The target is a peptidase from Pseudomonas, possibly a single domain of it: MSLTKPNQQLRRDLKEAAALLKWAGVDLYVVSKRMMAAGDEQGAMELMKIAMSLQETEDKLAGYADEVKDCRIIRTAEQRK

The starting nanobody, numbered sequentially along its chain: QVQLQESGGGLVQPGGSLRLSCTASESNVTIEAAGWYRQISGKERELVARINLRLGLIDYSDSVKGRFTITRDNTKNTVYLQMNSLKRGDTAVYYCNAFLRSSRGAEDIWGQGTQVTVSS

A model of the two together, with the target as the first chain:
């Protein structure tokens, strides 16, 4: 059964946020590797910790998007303009 | 909904070359970052190459450095993987993953995969 328009938009918003976090984490990983190669091991480790935190939030938002798809999270009203 | 279509896979002899393409289904989208991954039979999917075109960040796995090159075309809706000096160990299904932006916002999309077989 198709989602209502408010819930389609909610799912898209959650997926967009998750995608942004995923790809920011990928970029931090690449920069971390460059820092390690340049001898800044402490900086590299700090960036990896941030990337892991982004991944944890990405996983949570992706899960919420699945719950919207499965109608376990529901937006019931949309304000008219 | 935007889709990614991979093409360019096939059968090639060791030492040969192939060029994989990954194209967004809509022309009004921009691929801002992308990666190629591969799954060798019986193994987990692994990174091959990735590119962030906004930041100019490119990364390759050690197993393909110097042999593979990732690029994006001028229209910004297609990413390529040029594979040179292919080895039997490069046999795998190759997947494209992209972060792309359209009028609807940013999306993370995977392609369906394309088979590359390196065999004499």
């Amino acid at each position: 059964m198709s989602l209502t328009k408010p819930n389609q938009q909610l799912r898209r918003d959650l997926k967009e946020a998750a995608a942004l976090l995923k790809w920011a984490g990928v970029d931090l990983y690449v920069v971390s590797k460059r820092m390690m190669a340049a001898g800044d091991e402490q900086g590299a480790m700090e960036l990896m910790k941030i990337a892991m935190s982004l991944q944890e939030t990405e996983d949570k938002l992706a899960g919420y998007a699945d719950e919207v798809k499965d109608c376990r999270i529901i937006r019931t009203a949309e304000q008219r303009k | 909904q935007v889709q990614l279509q991979e093409s360019g896979g096939g059968l090639v002899q060791p030492g040969g070359s192939l060029r994989l393409s990954c194209t967004a289904s809509e022309s009004n989208v921009t691929i801002e970052a992308a990666g190629w991954y591969r799954q060798i039979s019986g193994k987990e999917r692994e990174l091959v190459a990735r590119i962030n075109l906004r930041l100019g960040l490119i990364d390759y796995s050690d197993s393909v450095k110097g042999r593979f090159t990732i690029t994006r075309d001028n229209t910004k809706n297609t990413v390529y993987l040029q594979m040179n000096s292919l080895k039997r160990g490069d046999t795998a299904v190759y997947y494209c993953n992209a972060f792309l932006r359209s009028s609807r916002g940013a999306e993370d999309i995977w392609g369906q995969g394309t088979q590359v077989t390196v065999s004499s």

All structures and binding effects described here are predicted by computation, not measured in a laboratory.

The first variant pairs p.Gly35Leu in CDR1 with p.Asn97Ile in CDR3. The binder's Gly35 only grazes the target's Trp23, while its Asn97 rests against that ring and hydrogen-bonds to the target's Lys22. The variant ranks far lower than the starting design, which remains the running best. The nanobody adopts a different pose, with Leu35 brushing the target's Met36, Met45 and Met48, and Ile97 brushing Met45. Added bulk at 35 or the loss of a polar group at 97 could each disfavor the original arrangement.

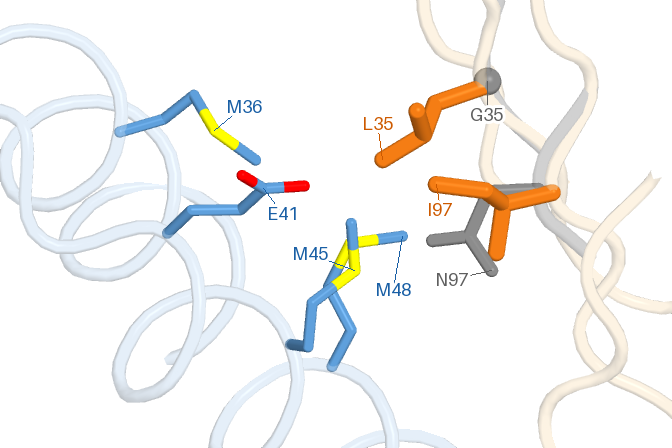
Mutations p.Gly35Leu and p.Asn97Ile near target Met36, Glu41, Met45 and Met48, with the old binder laid onto the new pose (old side chains gray, new ones orange, target residues blue). Throughout, dashed lines are the polar contacts of just the one model drawn; the discussion ignores those that don't recur across predictions.

Two CDR3 mutations follow, p.Gly105Ser and p.Asp108Leu. Gly105 has only a faint contact with the target's Glu16, whereas Asp108 lies against the target's Ala19 and Lys22 and forms a salt bridge with the lysine. This variant ranks far below the running best, and no reliable pose emerges. Leucine cannot pair with a positive charge, which is a plausible cause, although the serine may contribute.

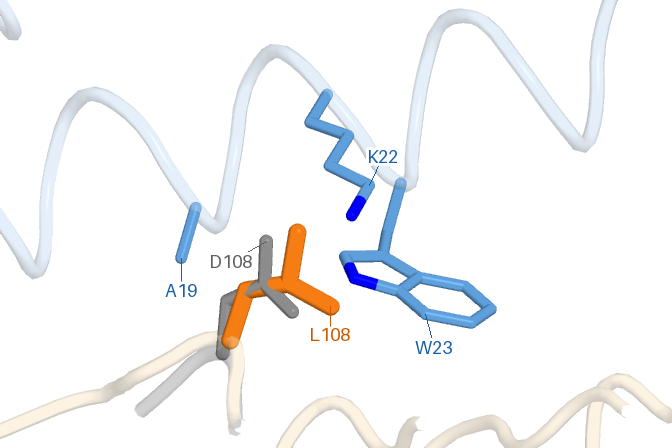
Mutation p.Asp108Leu beside target Ala19, Lys22 and Trp23, overlaid on the earlier design's pose.

On its own, p.Asp108Tyr replaces the same salt-bridging aspartate with an aromatic residue. The result ranks far lower, again without a dependable pose. A change at this position is therefore enough to unsettle the modelled complex, probably because tyrosine is both uncharged and much larger.

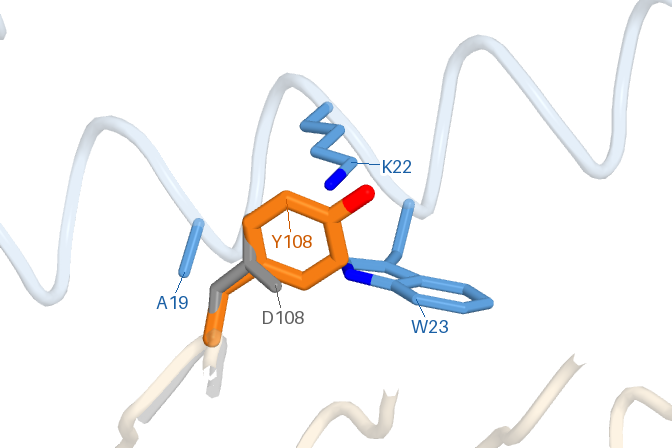
Mutation p.Asp108Tyr beside target Ala19, Lys22 and Trp23, overlaid on the earlier design's pose.

Mutation p.Ala98Phe enlarges a CDR3 residue that makes only marginal contact with the target's Trp23. It ranks lower than the running best. Phe98 engages the tryptophan no more than alanine does, though the binder's Arg50 now leans on it. The phenyl ring seems to add bulk that the loop must accommodate without providing useful contact of its own.

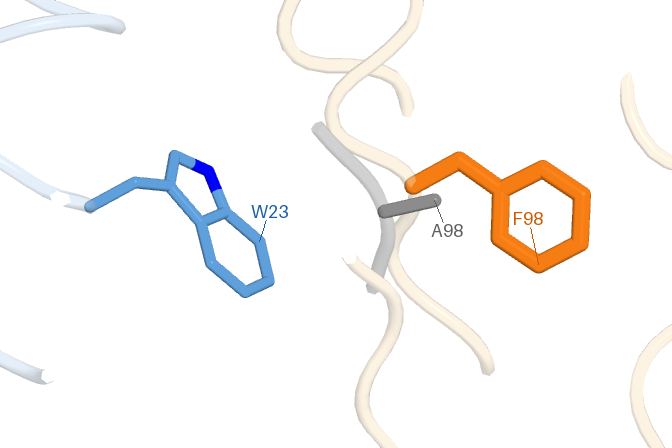
Mutation p.Ala98Phe with target Trp23.

The next variant places two leucines in CDR3 through p.Arg101Leu and p.Ala106Leu. Arg101 skims the target's Glu16 and Leu20, and Ala106 sits against Glu16, hydrogen-bonding to it through the backbone. Together the mutations rank lower. Leu106 keeps both interactions and also reaches Leu20, but Leu101 has no consistent contact with the target. Removing a positive charge near the glutamate may outweigh the extra packing, though the two effects are not separated.

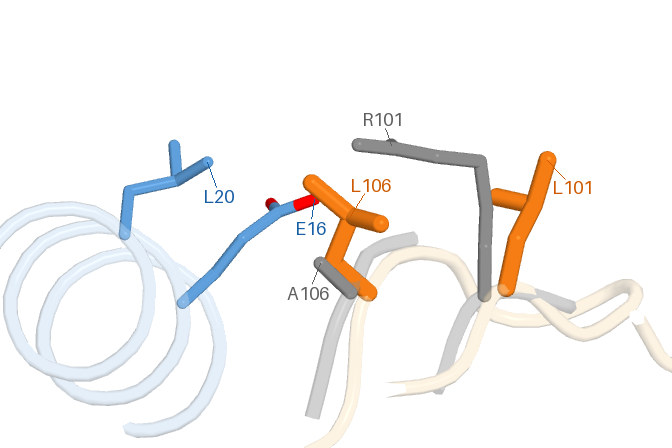
Mutations p.Arg101Leu and p.Ala106Leu with target Glu16 and Leu20.

In CDR1, p.Ala34Met lengthens a side chain that is just within reach of the target's Trp23. The variant ranks far lower and cannot be placed on the target with confidence. This position usually faces the nanobody's core, so a longer side chain may displace the neighboring residues that face the tryptophan.

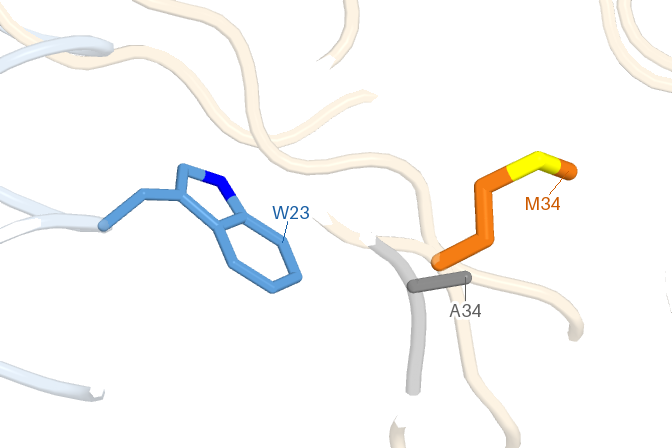
Mutation p.Ala34Met with target Trp23, overlaid on the earlier design's pose.

With p.Ala34Tyr, the same alanine at the fringe of the target's Trp23 becomes aromatic. This too ranks far below the running best and yields no trustworthy pose. Rigid tyrosine and flexible methionine share little but being larger than alanine, which suggests that space is the constraint.

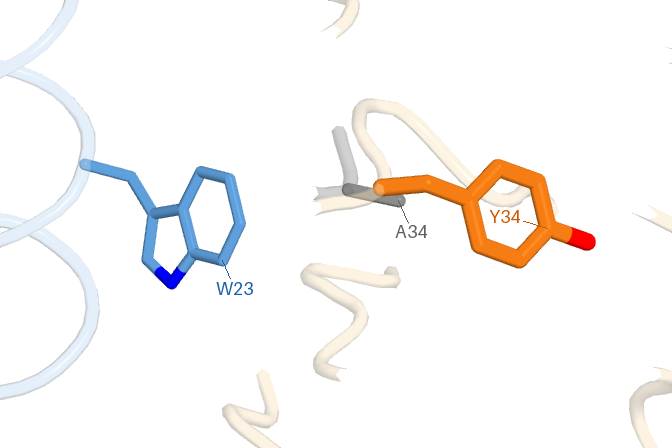
Mutation p.Ala34Tyr with target Trp23.

Another variant combines p.Ala34Met and p.Asp108Leu, altering both the slight contact with the target's Trp23 and the salt bridge to its Lys22. It ranks far lower, with the pose unresolved. Since the methionine alone has that effect, the result says little about the leucine, except that it does not compensate.

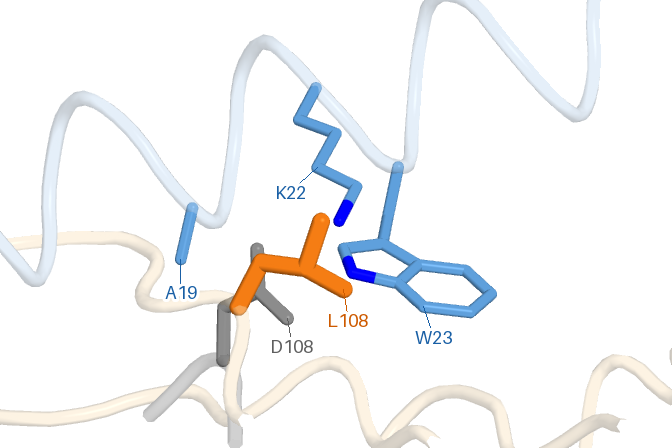
Mutation p.Asp108Leu beside target Ala19, Lys22 and Trp23, overlaid on the earlier design's pose.

Mutation p.Ala33Phe puts a ring where a CDR1 methyl group presses directly on the target's Trp23. The design ranks lower. Phe33 still contacts the tryptophan, but CDR3 loses the packing of Asn97 on Trp23, the backbone hydrogen bond from Ala106 to Glu16, and the packing of Asp108 on Lys22. The larger residue probably holds the binder slightly away from the helix, so that a local change is felt across the interface.

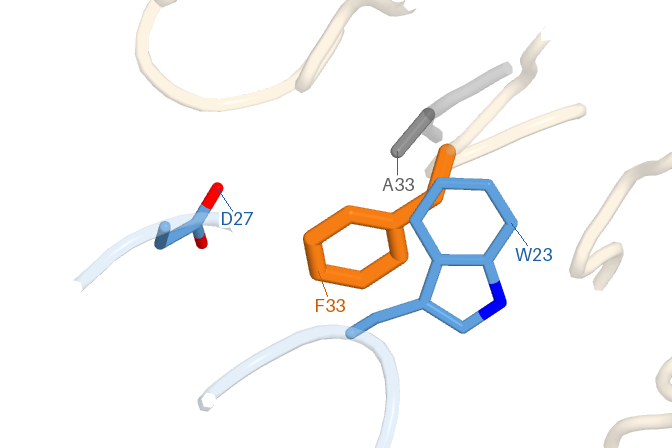
Mutation p.Ala33Phe with target Trp23 and Asp27.

The pair p.Asp59Ser and p.Ala98Asn involves CDR2 and CDR3. Asp59 lies against the target's Val30 and forms a salt bridge with its Lys33, while Ala98 only borders Trp23. The variant ranks far lower, and its placement on the target is uncertain. Serine gives up the charge pairing, and asparagine, like phenylalanine before it, may be too large for position 98; either could be responsible.

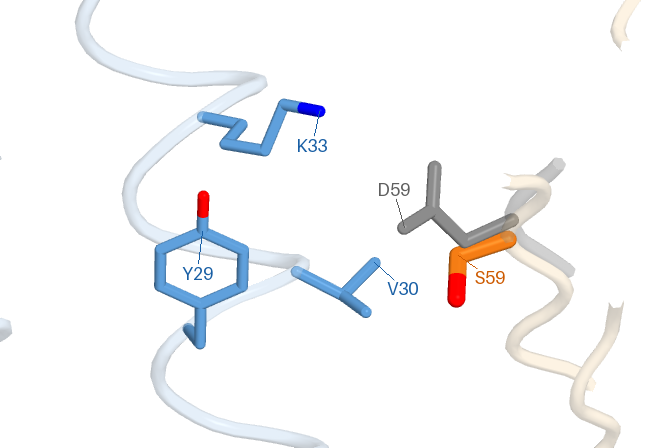
Mutation p.Asp59Ser with target Tyr29, Val30 and Lys33.

Mutations p.Leu53Ala and p.Arg54Gln change two adjacent CDR2 residues, neither of which has a persistent contact with the target. This variant ranks higher and becomes the running best, so both mutations are carried forward. Ala53 and Gln54 also make no lasting contact, and their interactions therefore do not explain the gain. An effect on the loop's shape or charge is possible.

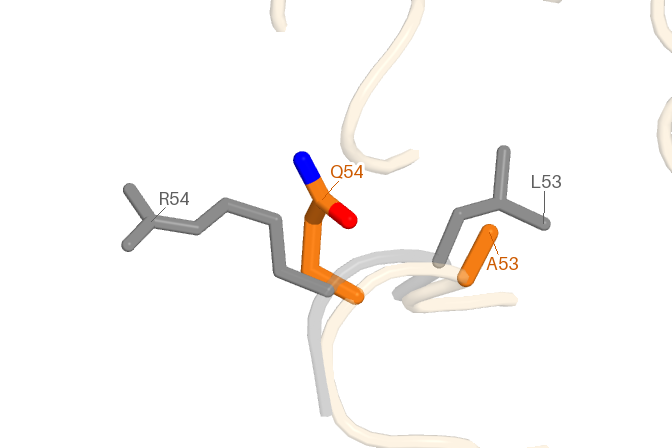
Mutations p.Leu53Ala and p.Arg54Gln, with no target residue near enough to be drawn.

On this new background, p.Ala34Trp introduces the largest side chain at the CDR1 position that grazes the target's Trp23. It ranks far lower than the running best, with no credible pose. As with methionine and tyrosine, crowding within the binder is the likely explanation.

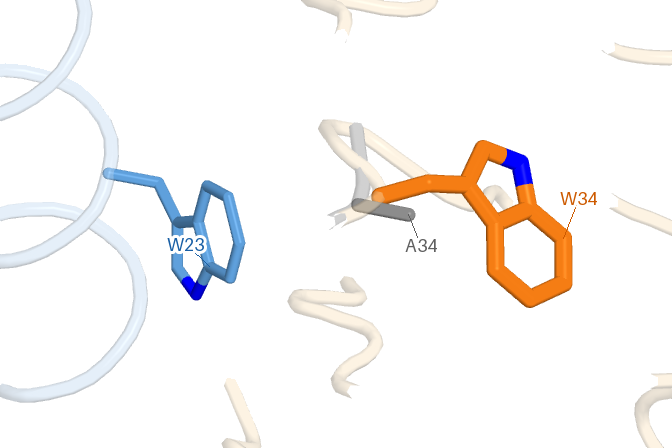
Mutation p.Ala34Trp with target Trp23, overlaid on the earlier design's pose.

The next variant joins p.Ala33Gly to p.Leu57Ile. In the running best, Ala33 rests on the target's Trp23, and Leu57 of CDR2 spans the target's Asp27, Val30 and Val31. The combination ranks far lower. Gly33 scarcely reaches the tryptophan, and Ile57 keeps Asp27 and Val30 but loses Val31. The binder's Arg50 trades Val30 for Trp23, and its Asp59 no longer packs against Lys33. Deleting a methyl group and moving a branch point may both loosen the fit, and the loss cannot be assigned to either alone.

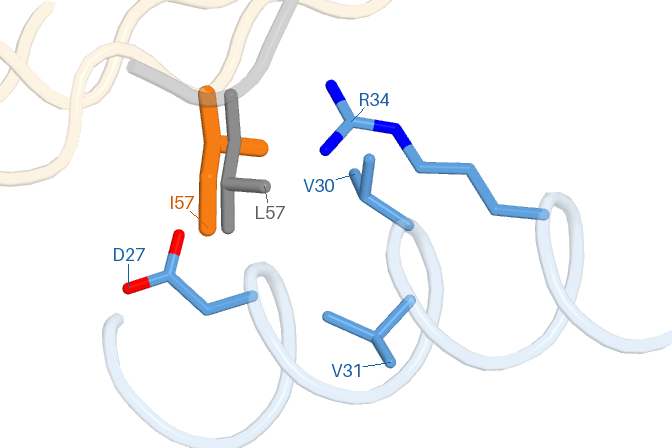
Mutation p.Leu57Ile with target Asp27, Val30, Val31 and Arg34.

Mutation p.Asp108Asn removes a charge while preserving side-chain size. In the running best, Asp108 hydrogen-bonds to the target's Trp23, in addition to its packing on Ala19 and Lys22 and its salt bridge. The variant ranks lower. Asn108 retains the packing and the hydrogen bond, but the salt bridge is gone, and the binder's Asn97 loses its contacts with Lys22 and Trp23. The charge itself thus appears to matter, perhaps by holding the lysine in place, while the milder outcome than with tyrosine suggests that a compact polar group preserves part of the fit.

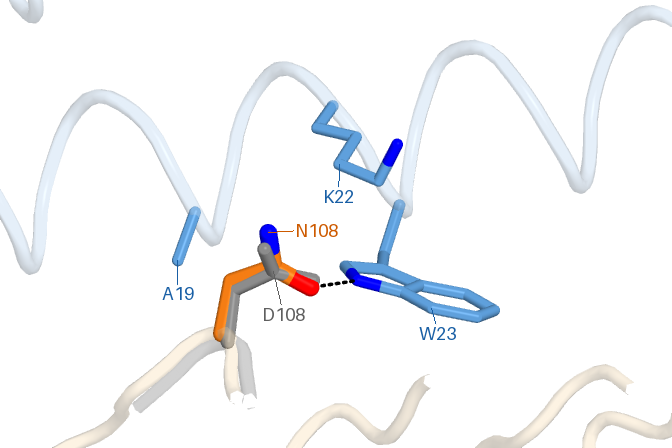
Mutation p.Asp108Asn with target Ala19, Lys22 and Trp23.

In CDR3, p.Phe99Leu shrinks the residue covering the target's hydrophobic Ala19, Leu20 and Trp23. The design ranks higher, and Leu99 joins the running best. Leucine contacts the same target residues, and the binder's Arg101 now forms a salt bridge with Glu16. A smaller, more flexible hydrophobic group may let the loop settle where the arginine can reach the glutamate.

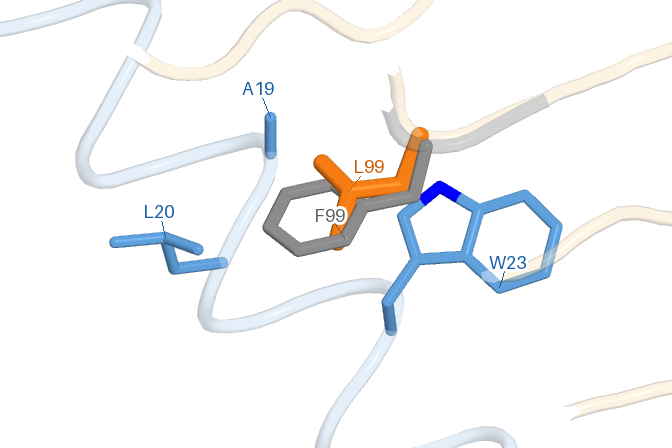
Mutation p.Phe99Leu with target Ala19, Leu20 and Trp23.

Mutations p.Ala98Phe and p.Asp108Leu are then made together. Ala98 still only skirts the target's Trp23, and Asp108 still engages Ala19, Lys22 and Trp23. The variant ranks far below the running best and has no well-defined pose. Phe98 alone preserved a pose on the earlier background, which points toward the loss of the aspartate as the larger problem, although Leu108 is never tested singly.

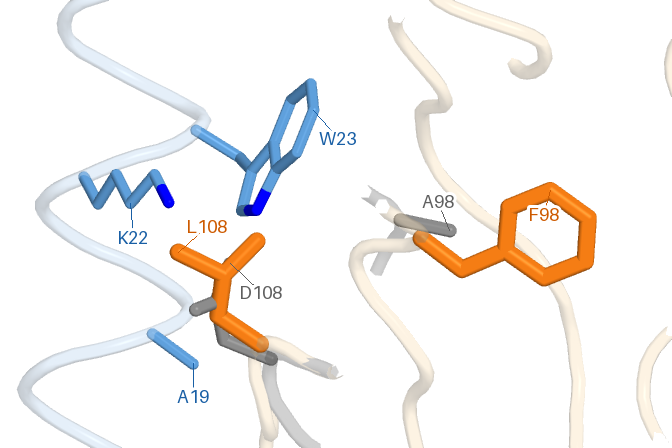
Mutations p.Ala98Phe and p.Asp108Leu with target Ala19, Lys22 and Trp23, overlaid on the earlier design's pose.

In CDR2, p.Arg50Val and p.Asn52Ser shorten two side chains. Arg50 lies against the target's Val26, and Asn52 both packs against and hydrogen-bonds to its Asp27. This variant ranks higher and becomes the running best. Val50 contacts Trp23 as well as Val26, and Ser52 keeps both interactions with Asp27. The backbones of the binder's Gln54 and Leu55 now also hydrogen-bond to that aspartate, and Gln54 packs against it, while Leu57 gives up Asp27 and Val31. Valine plausibly suits the hydrophobic patch, and the shorter side chains may let the loop close around the carboxylate, but their separate contributions are unknown.

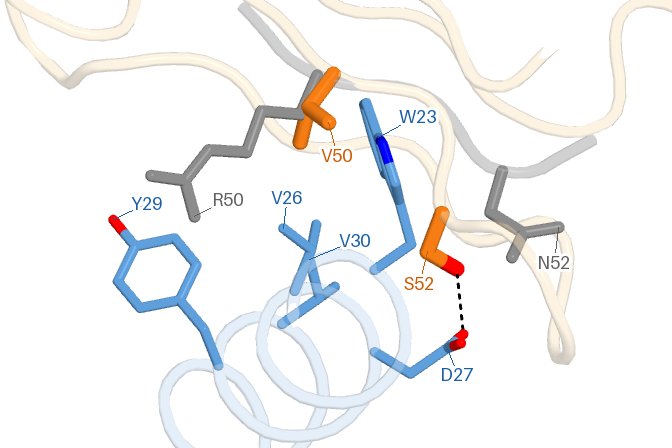
Mutations p.Arg50Val and p.Asn52Ser with target Trp23, Val26, Asp27, Tyr29 and Val30.

The best design overall carries p.Arg50Val, p.Asn52Ser, p.Leu53Ala, p.Arg54Gln and p.Phe99Leu. It ranks far higher than the starting nanobody, and its interface is predicted with confidence.

Its sequence is: QVQLQESGGGLVQPGGSLRLSCTASESNVTIEAAGWYRQISGKERELVAVISAQLGLIDYSDSVKGRFTITRDNTKNTVYLQMNSLKRGDTAVYYCNALLRSSRGAEDIWGQGTQVTVSS

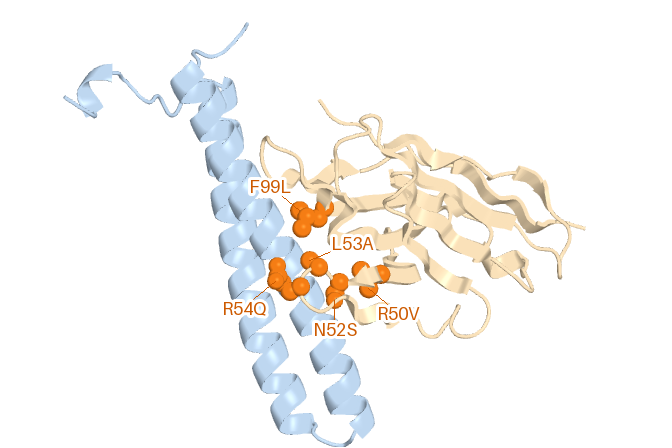
The whole final complex, with the target pale blue, the binder pale orange and the side chains that differ from the start as orange spheres.

On this helical face of the target, the predictions favor compact hydrophobic side chains at the center and matched polar groups around them. The target's Trp23 is surrounded by the binder's Ala33, Val50 and Leu99, with Val50 also covering Val26 and Leu57 lying against Val30 and Arg34. The target's Asp27 is well served by a small hydrogen-bonding residue at binder position 52 and by the backbone of residues 54 and 55.

Toward the edges, the favored designs pair binder Asp108 and Asn97 with target Lys22, binder Asp59 with target Lys33, and binder Arg101 and the Ala106 backbone with target Glu16. The backbones of binder Ile58 and Tyr60 add hydrogen bonds to Arg34 and Lys33, respectively. Among these side chains, the evidence is most direct for a negative charge at 108, since the others change only in combination. The predictions disfavor removing that charge or enlarging the alanines at 33, 34 and 98, and an aromatic ring introduced near Trp23 ranks lower wherever it is tried.